# Side-chain swaps in a minibinder against a DUF1508 protein

The target is a DUF1508 domain-containing protein from Burkholderiales.

Target sequence: MIVRFNIDPFEDGQFEYRVTHEGEDLFADAGLSGIEECIAAATDGLGRDAVAAEVAYKGIVSGTYALASLALVSAQIAEHALQTTTAIEEVSHTRDADS

Starting design, a helical minibinder of 94 residues: SKDEIIEILRIVLELVEDFLEEFDEDNGEDYNEIFEALLEFLDKYKGFKLVQYLAEYVENMRENVKNGEEFVELLGAFARMLKQDIEIIEERSQ

Predicted structure:
Amino acid sequence: MIVRFNIDPFEDGQFEYRVTHEGEDLFADAGLSGIEECIAAATDGLGRDAVAAEVAYKGIVSGTYALASLALVSAQIAEHALQTTTAIEEVSHTRDADS
Amino acid sequence: SKDEIIEILRIVLELVEDFLEEFDEDNGEDYNEIFEALLEFLDKYKGFKLVQYLAEYVENMRENVKNGEEFVELLGAFARMLKQDIEIIEERSQ
């Protein structure tokens, strides 16, 4: 099964995550210090049926990763998630000529 | 431009939906050719940061796909993401 890591800002520079499958909440936590920490915590909580996860930051998906990748390159995944969300937010505010 | 990005995303979404409709995992169609076609299209527009990150998404999907069933599932997830991205960008356009 492919799950989704839904990562969002929380209060005071903290982060929260929700792990979902087909829109159903499987588990969640809050008060984490960063996107990478959310990915790591969510990965540790996965059952044996999960084979991959979509990573979404602020509702914007940046990639789908196998469990091995989630564990080994979580920092790179977090950076890509932040960059993807930032790019979409930038385009959303960009004038036609500035794209 | 915003309009140009939306047009690119719509074209990519149409390509993905056509690939999903035509792909037959039982006939041994090589999904690697579909990934190559997507990456080739995205490369034309790599001057846009978002397109660079979409290409990275496609490369990561390609690295995780082991069979045709996973291909359909992951490409479907990509299509849903593209729809979502278009909606987000358009919502801010009003």
């Amino acid at each position: 099964m492919i799950v989704r890591f839904n990562i969002d800002p929380f209060e005071d520079g903290q982060f929260e995550y929700r792990v979902t499958h087909e829109g159903e909440d499987l588990f969640a936590d809050a008060g984490l210090s960063g996107i990478e920490e959310c990915i790591a915590a969510a990965t540790d909580g996965l059952g044996r049926d999960a084979v991959a996860a979509e990573v979404a930051y602020k509702g914007i998906v940046s990639g789908t990763y196998a469990l091995a990748s989630l564990a080994l390159v979580s920092a790179q995944i977090a950076e890509h998630a932040l960059q993807t969300t930032t790019a979409i937010e930038e385009v959303s505010h960009t004038r036609d000529a500035d794209s | 431009s915003k309009d140009e990005i939306i047009e690119i995303l719509r074209i990519v979404l149409e390509l993905v939906e056509d690939f999903l409709e035509e792909f037959d995992e039982d006939n041994g169609e090589d999904y690697n050719e579909i990934f190559e076609a997507l990456l080739e299209f995205l490369d034309k527009y790599k001057g846009f940061k978002l397109v660079q990150y979409l290409a990275e998404y496609v490369e990561n999907m390609r690295e995780n796909v082991k069979n045709g069933e996973e291909f359909v599932e992951l490409l479907g997830a990509f299509a849903r993401m593209l729809k979502q991205d278009i909606e987000i960008i358009e919502e801010r356009s009003q």

The binder's third and fourth helices lie against a target strand (Ile60 to Ala66) and a helical face (His80 to Val91). Near the binder's N-terminus, Lys2 and Ile5 touch target Val91. All structures and binding changes here are computed, not measured. Each candidate is compared with the baseline, the best design so far.

## 1. p.Glu56Gln

With p.Glu56Gln, binding is predicted to be equivalent. This third-helix position packs against target His80 and hydrogen-bonds to it as either acid or amide, so its charge seems dispensable.

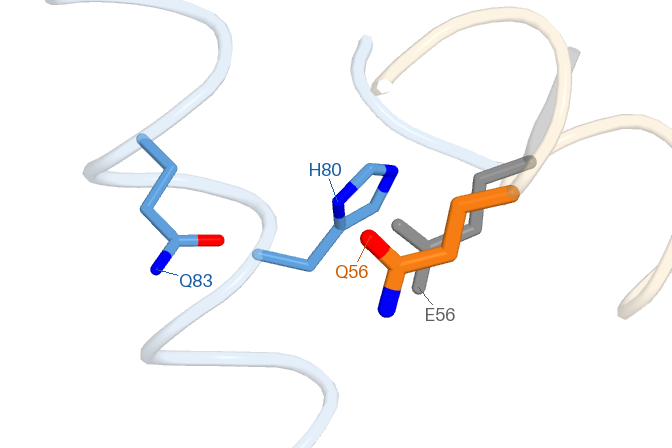
p.Glu56Gln near target His80 and Gln83, with the old side chain gray, the new one orange and target residues blue. Throughout, dashed lines are the polar contacts of just the one model drawn; the text counts only contacts that most of the models share.

## 2. p.Ser1Lys

In the model, p.Ser1Lys appears neutral. The binder's N-terminal serine touches and hydrogen-bonds to target Asp96, while lysine finds no lasting partner. That contact apparently contributes little.

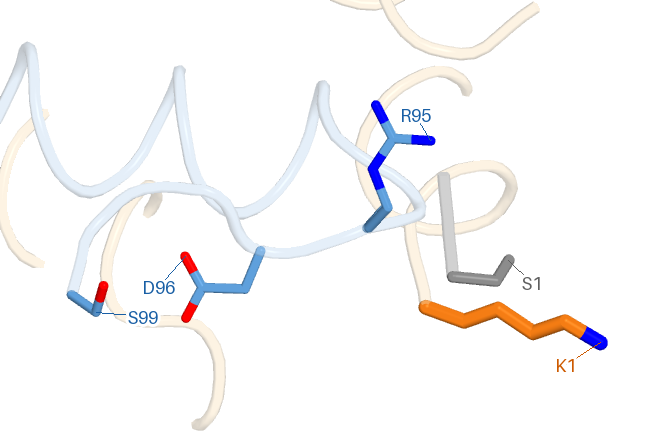
p.Ser1Lys near target Arg95, Asp96 and Ser99.

## 3. p.Asn60Tyr

Relative to the baseline, p.Asn60Tyr is predicted to bind far better. In the third helix, asparagine touches only target Tyr65. Tyrosine keeps that contact, packs against target Ser69, and hydrogen-bonds to both Ser69 and the Ala66 backbone. The larger ring plausibly covers surface that asparagine leaves exposed.

Binder Tyr57 also trades target Ser62 for Tyr65, while binder Glu56 loses its hydrogen bond and binder Arg80 its salt bridge to target Glu54. Tyr60 joins the baseline.

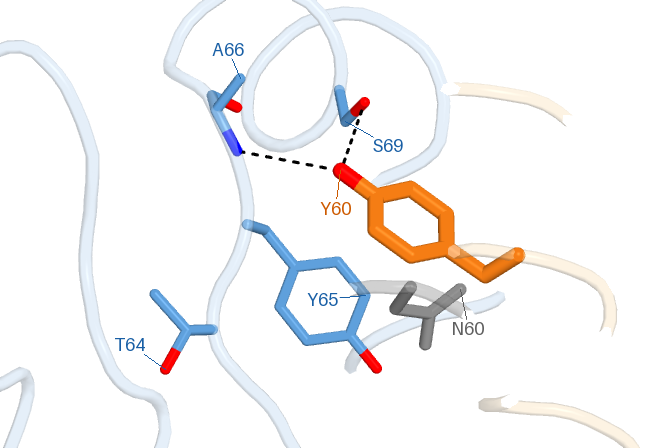
p.Asn60Tyr near target Thr64, Tyr65, Ala66 and Ser69.

## 4. p.Met81Ile

In this model, p.Met81Ile leaves binding no better or worse. From the fourth helix, methionine rests on target Val61 and Ser62, and isoleucine on Val61 and Gly63. Either hydrophobic shape seems to suit the strand.

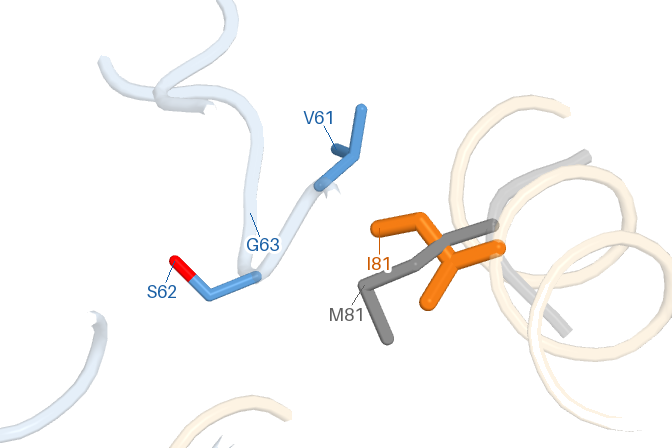
p.Met81Ile near target Val61, Ser62 and Gly63.

## 5. p.Phe48Met

The p.Phe48Met candidate is a comparable predicted binder. This loop position touches target Ser99 in the starting design, but now neither side chain holds a consistent contact.

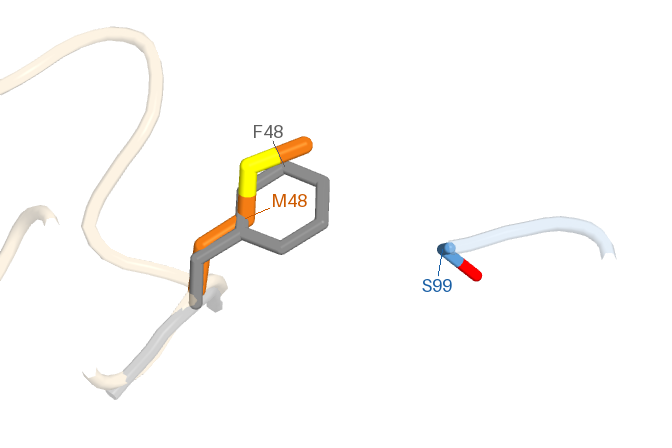
p.Phe48Met near target Ser99.

## 6. p.Asp85Leu

For p.Asp85Leu, the computed verdict is neutral. Both side chains pack from the fourth helix against target Ile88. Leucine looks the more natural partner for that nonpolar residue, yet replacing the charge with it is not enough.

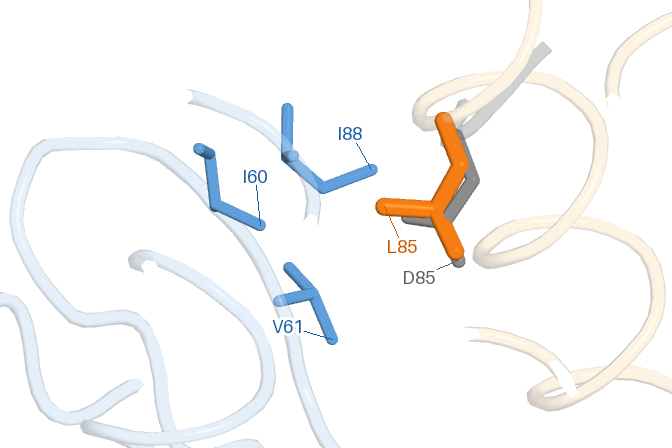
p.Asp85Leu near target Ile60, Val61 and Ile88.

## 7. p.Asp85Gln

With p.Asp85Gln, predicted binding is better. Glutamine keeps the contact with target Ile88 and adds a hydrogen bond to the target Val61 backbone. Neighboring binder Gln84 now packs on Val61 and bonds to the target backbone at Gly59 and Val61, although binder Arg92 leaves target Ser92.

Glutamine is uncharged and longer than aspartate or leucine, which may help it fit between the target's helix and strand. Gln85 is carried forward.

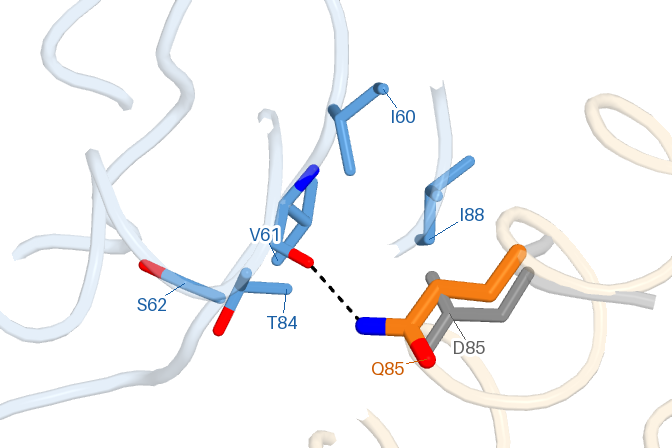
p.Asp85Gln near target Ile60, Val61, Ser62, Thr84 and Ile88.

## 8. p.Tyr53Leu and p.Leu74Phe

In the model, p.Tyr53Leu with p.Leu74Phe appears to boost binding. In the third helix, Tyr53 lies against target Gln83 and Ala87, whereas leucine meets His80, Gln83 and Thr84. In the fourth, Leu74 only grazes target Thr64, whereas phenylalanine packs on Ala66.

Closer nonpolar packing at either site could explain the gain, but neither swap is tested alone. Both enter the baseline.

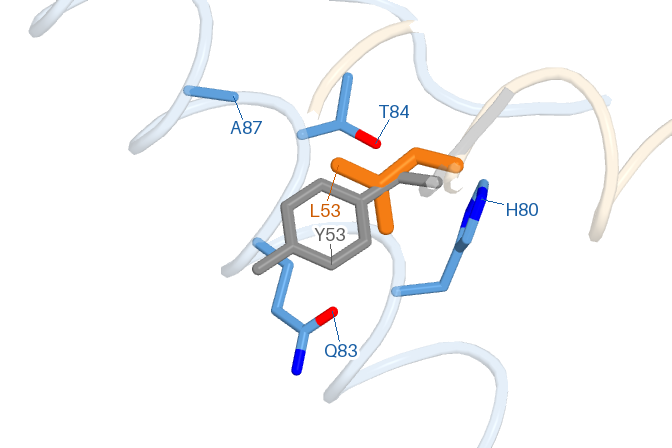
p.Tyr53Leu near target His80, Gln83, Thr84 and Ala87.

## 9. p.Lys2Arg and p.Gln85Met

The candidate with p.Lys2Arg and p.Gln85Met is predicted to bind about the same. Arginine touches target Val91 as lysine does. Methionine keeps target Ile88 but gives up the hydrogen bond to target Val61.

Length and lack of charge may therefore matter more at binder position 85 than that bond, though the second swap could mask a cost.

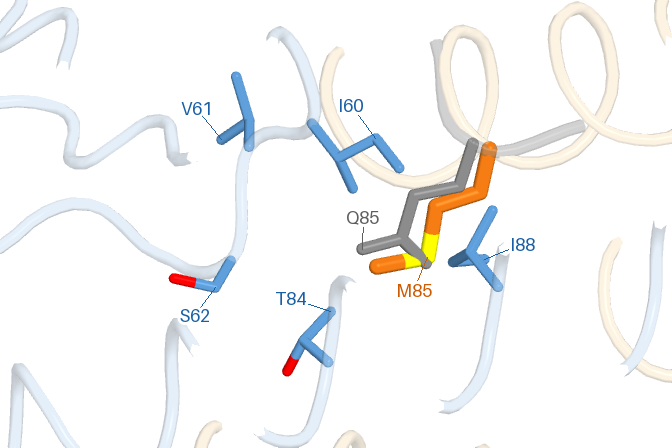
p.Gln85Met near target Ile60, Val61, Ser62, Thr84 and Ile88.

## 10. p.Tyr60Phe

In this model, p.Tyr60Phe makes no real difference to binding. Removing the hydroxyl costs the hydrogen bonds to target Ala66 and Ser69, but the ring still packs on Tyr65 and Ser69 and adds Val73. This suggests that the ring supplies much of the benefit, or that extra packing offsets the lost bonds.

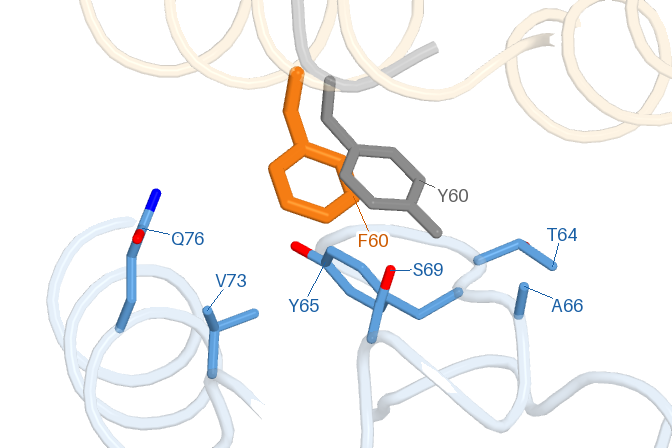
p.Tyr60Phe near target Tyr65, Ala66, Ser69 and Val73.

## 11. p.Met81Gln

The p.Met81Gln candidate matches the baseline in predicted binding. Glutamine preserves methionine's packing on target Val61 and Ser62 and adds a hydrogen bond to the Ser62 backbone. That bond may merely repay the cost of taking an amide out of water.

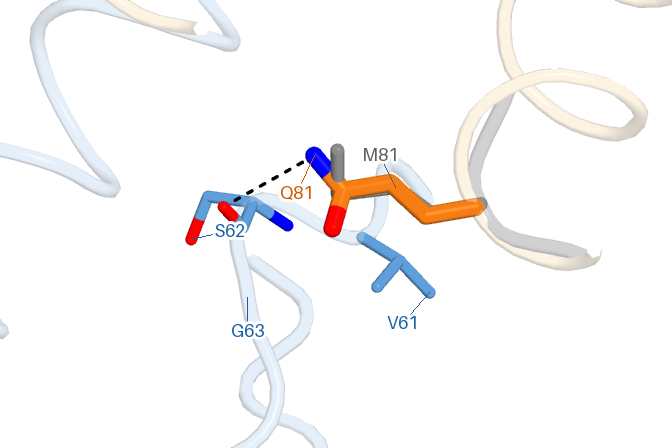
p.Met81Gln near target Val61, Ser62 and Gly63.

## 12. p.Gln84Asn

For p.Gln84Asn, the predicted effect is neutral. Though one carbon shorter, this fourth-helix amide still packs on target Val61 and bonds to the target backbone at Gly59 and Val61.

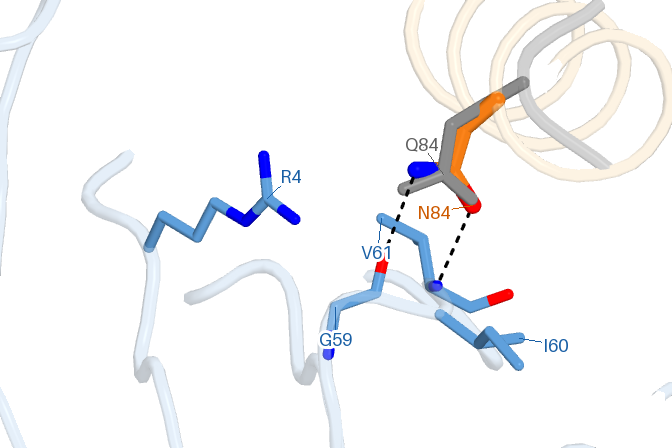
p.Gln84Asn near target Gly59, Ile60 and Val61.

## 13. p.Ile5Glu and p.Arg92Glu

With p.Ile5Glu and p.Arg92Glu, predicted binding is far worse. In the baseline, first-helix Ile5 packs on target Val91 and fourth-helix Arg92 on target Ser92. The candidate has no reliable placement, so its contacts cannot be read.

A charge beside nonpolar Val91 could be costly, as could added acid near target Glu89. Neither swap can be blamed individually, and both are dropped.

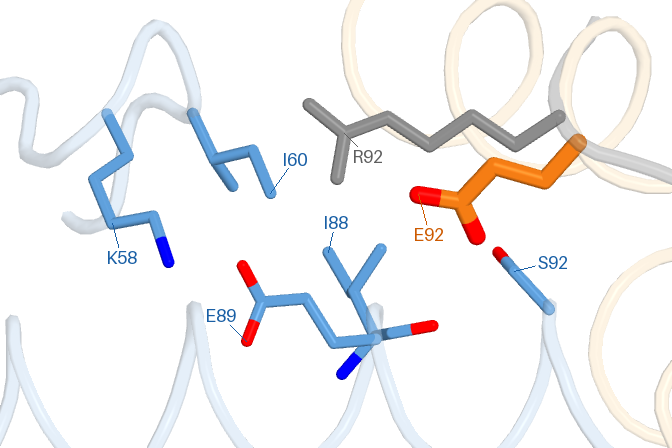
p.Arg92Glu, laid onto the baseline's pose, near target Lys58, Ile60, Ile88, Glu89 and Ser92.

## 14. p.Lys2Val and p.Tyr60His

In the model, p.Lys2Val with p.Tyr60His appears neutral. Valine keeps target Val91 and adds Arg95. Histidine still packs on target Tyr65 and hydrogen-bonds to Ser69, but loses the Ser69 packing and the bond to Ala66. A smaller aromatic ring seems adequate, at least in this pairing.

Binder Ile5 also leaves target Val91, so that contact may not be essential.

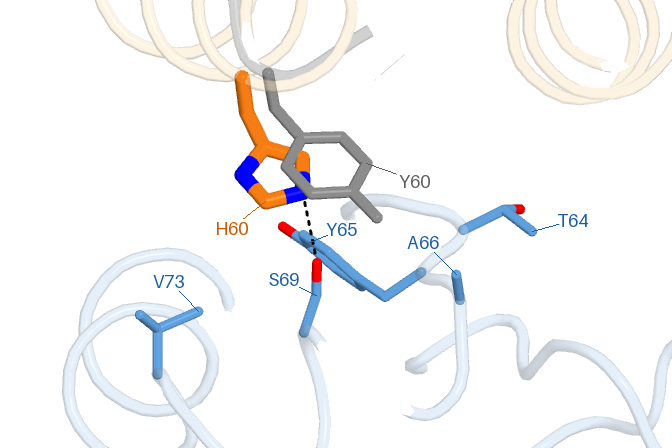
p.Tyr60His near target Tyr65, Ala66, Ser69 and Val73.

## 15. p.Glu56Asp

Relative to the baseline, p.Glu56Asp is expected to bind about the same. Glutamate packs against target His80, which the shorter aspartate only brushes. As with the earlier glutamine, little seems to depend on this side chain.

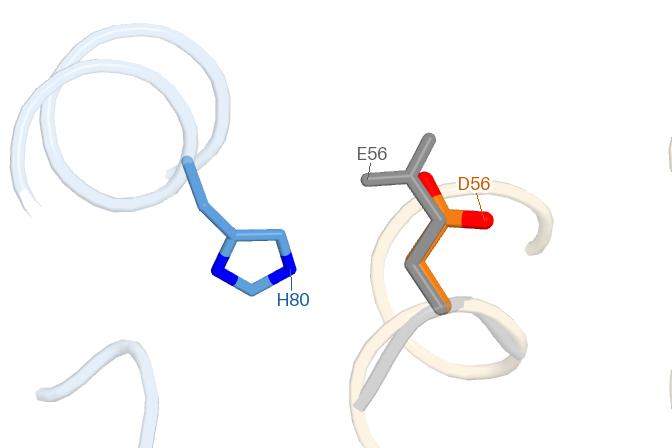
p.Glu56Asp near target His80.

## 16. p.Lys2Asn

In this model, p.Lys2Asn leaves binding essentially unchanged. Asparagine retains lysine's contact with target Val91, bonds to its backbone and reaches target Arg95. The contacts do not explain why these additions bring no gain.

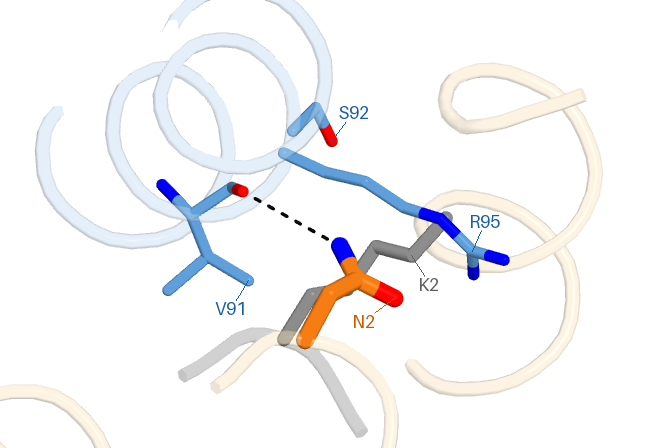
p.Lys2Asn near target Val91, Ser92 and Arg95.

## The final design

The best design carries p.Tyr53Leu, p.Asn60Tyr, p.Leu74Phe and p.Asp85Gln. Its interface is confidently modelled, and it is predicted to bind far better than the start.

Final sequence: SKDEIIEILRIVLELVEDFLEEFDEDNGEDYNEIFEALLEFLDKYKGFKLVQLLAEYVEYMRENVKNGEEFVEFLGAFARMLKQQIEIIEERSQ

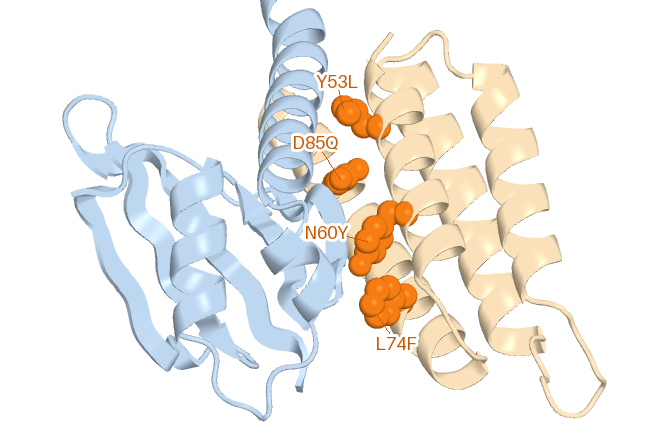
The final complex, with the target pale blue, the binder pale orange and side chains that differ from the start as orange spheres.

## What this target wants from a binder

The predictions most clearly favor an aromatic ring at binder position 60, against target Tyr65 and Ser69. Tyrosine and phenylalanine both serve, as does histidine in the pairing tried. At binder position 85, beside target Ile88, they favor a long, uncharged side chain such as glutamine over aspartate or leucine. Binder Leu53 on the target helix and Phe74 on target Ala66 are favored as a pair.

Binder Tyr57, Met81 and Gln84 line the target strand. Position 81 accepts isoleucine or glutamine and position 84 a shorter amide, while position 57 is untested. Binder positions 1, 2, 48 and 56 tolerate every swap tried, and an extra hydrogen bond does not guarantee a predicted gain. The combination to avoid is glutamate at both binder positions 5 and 92.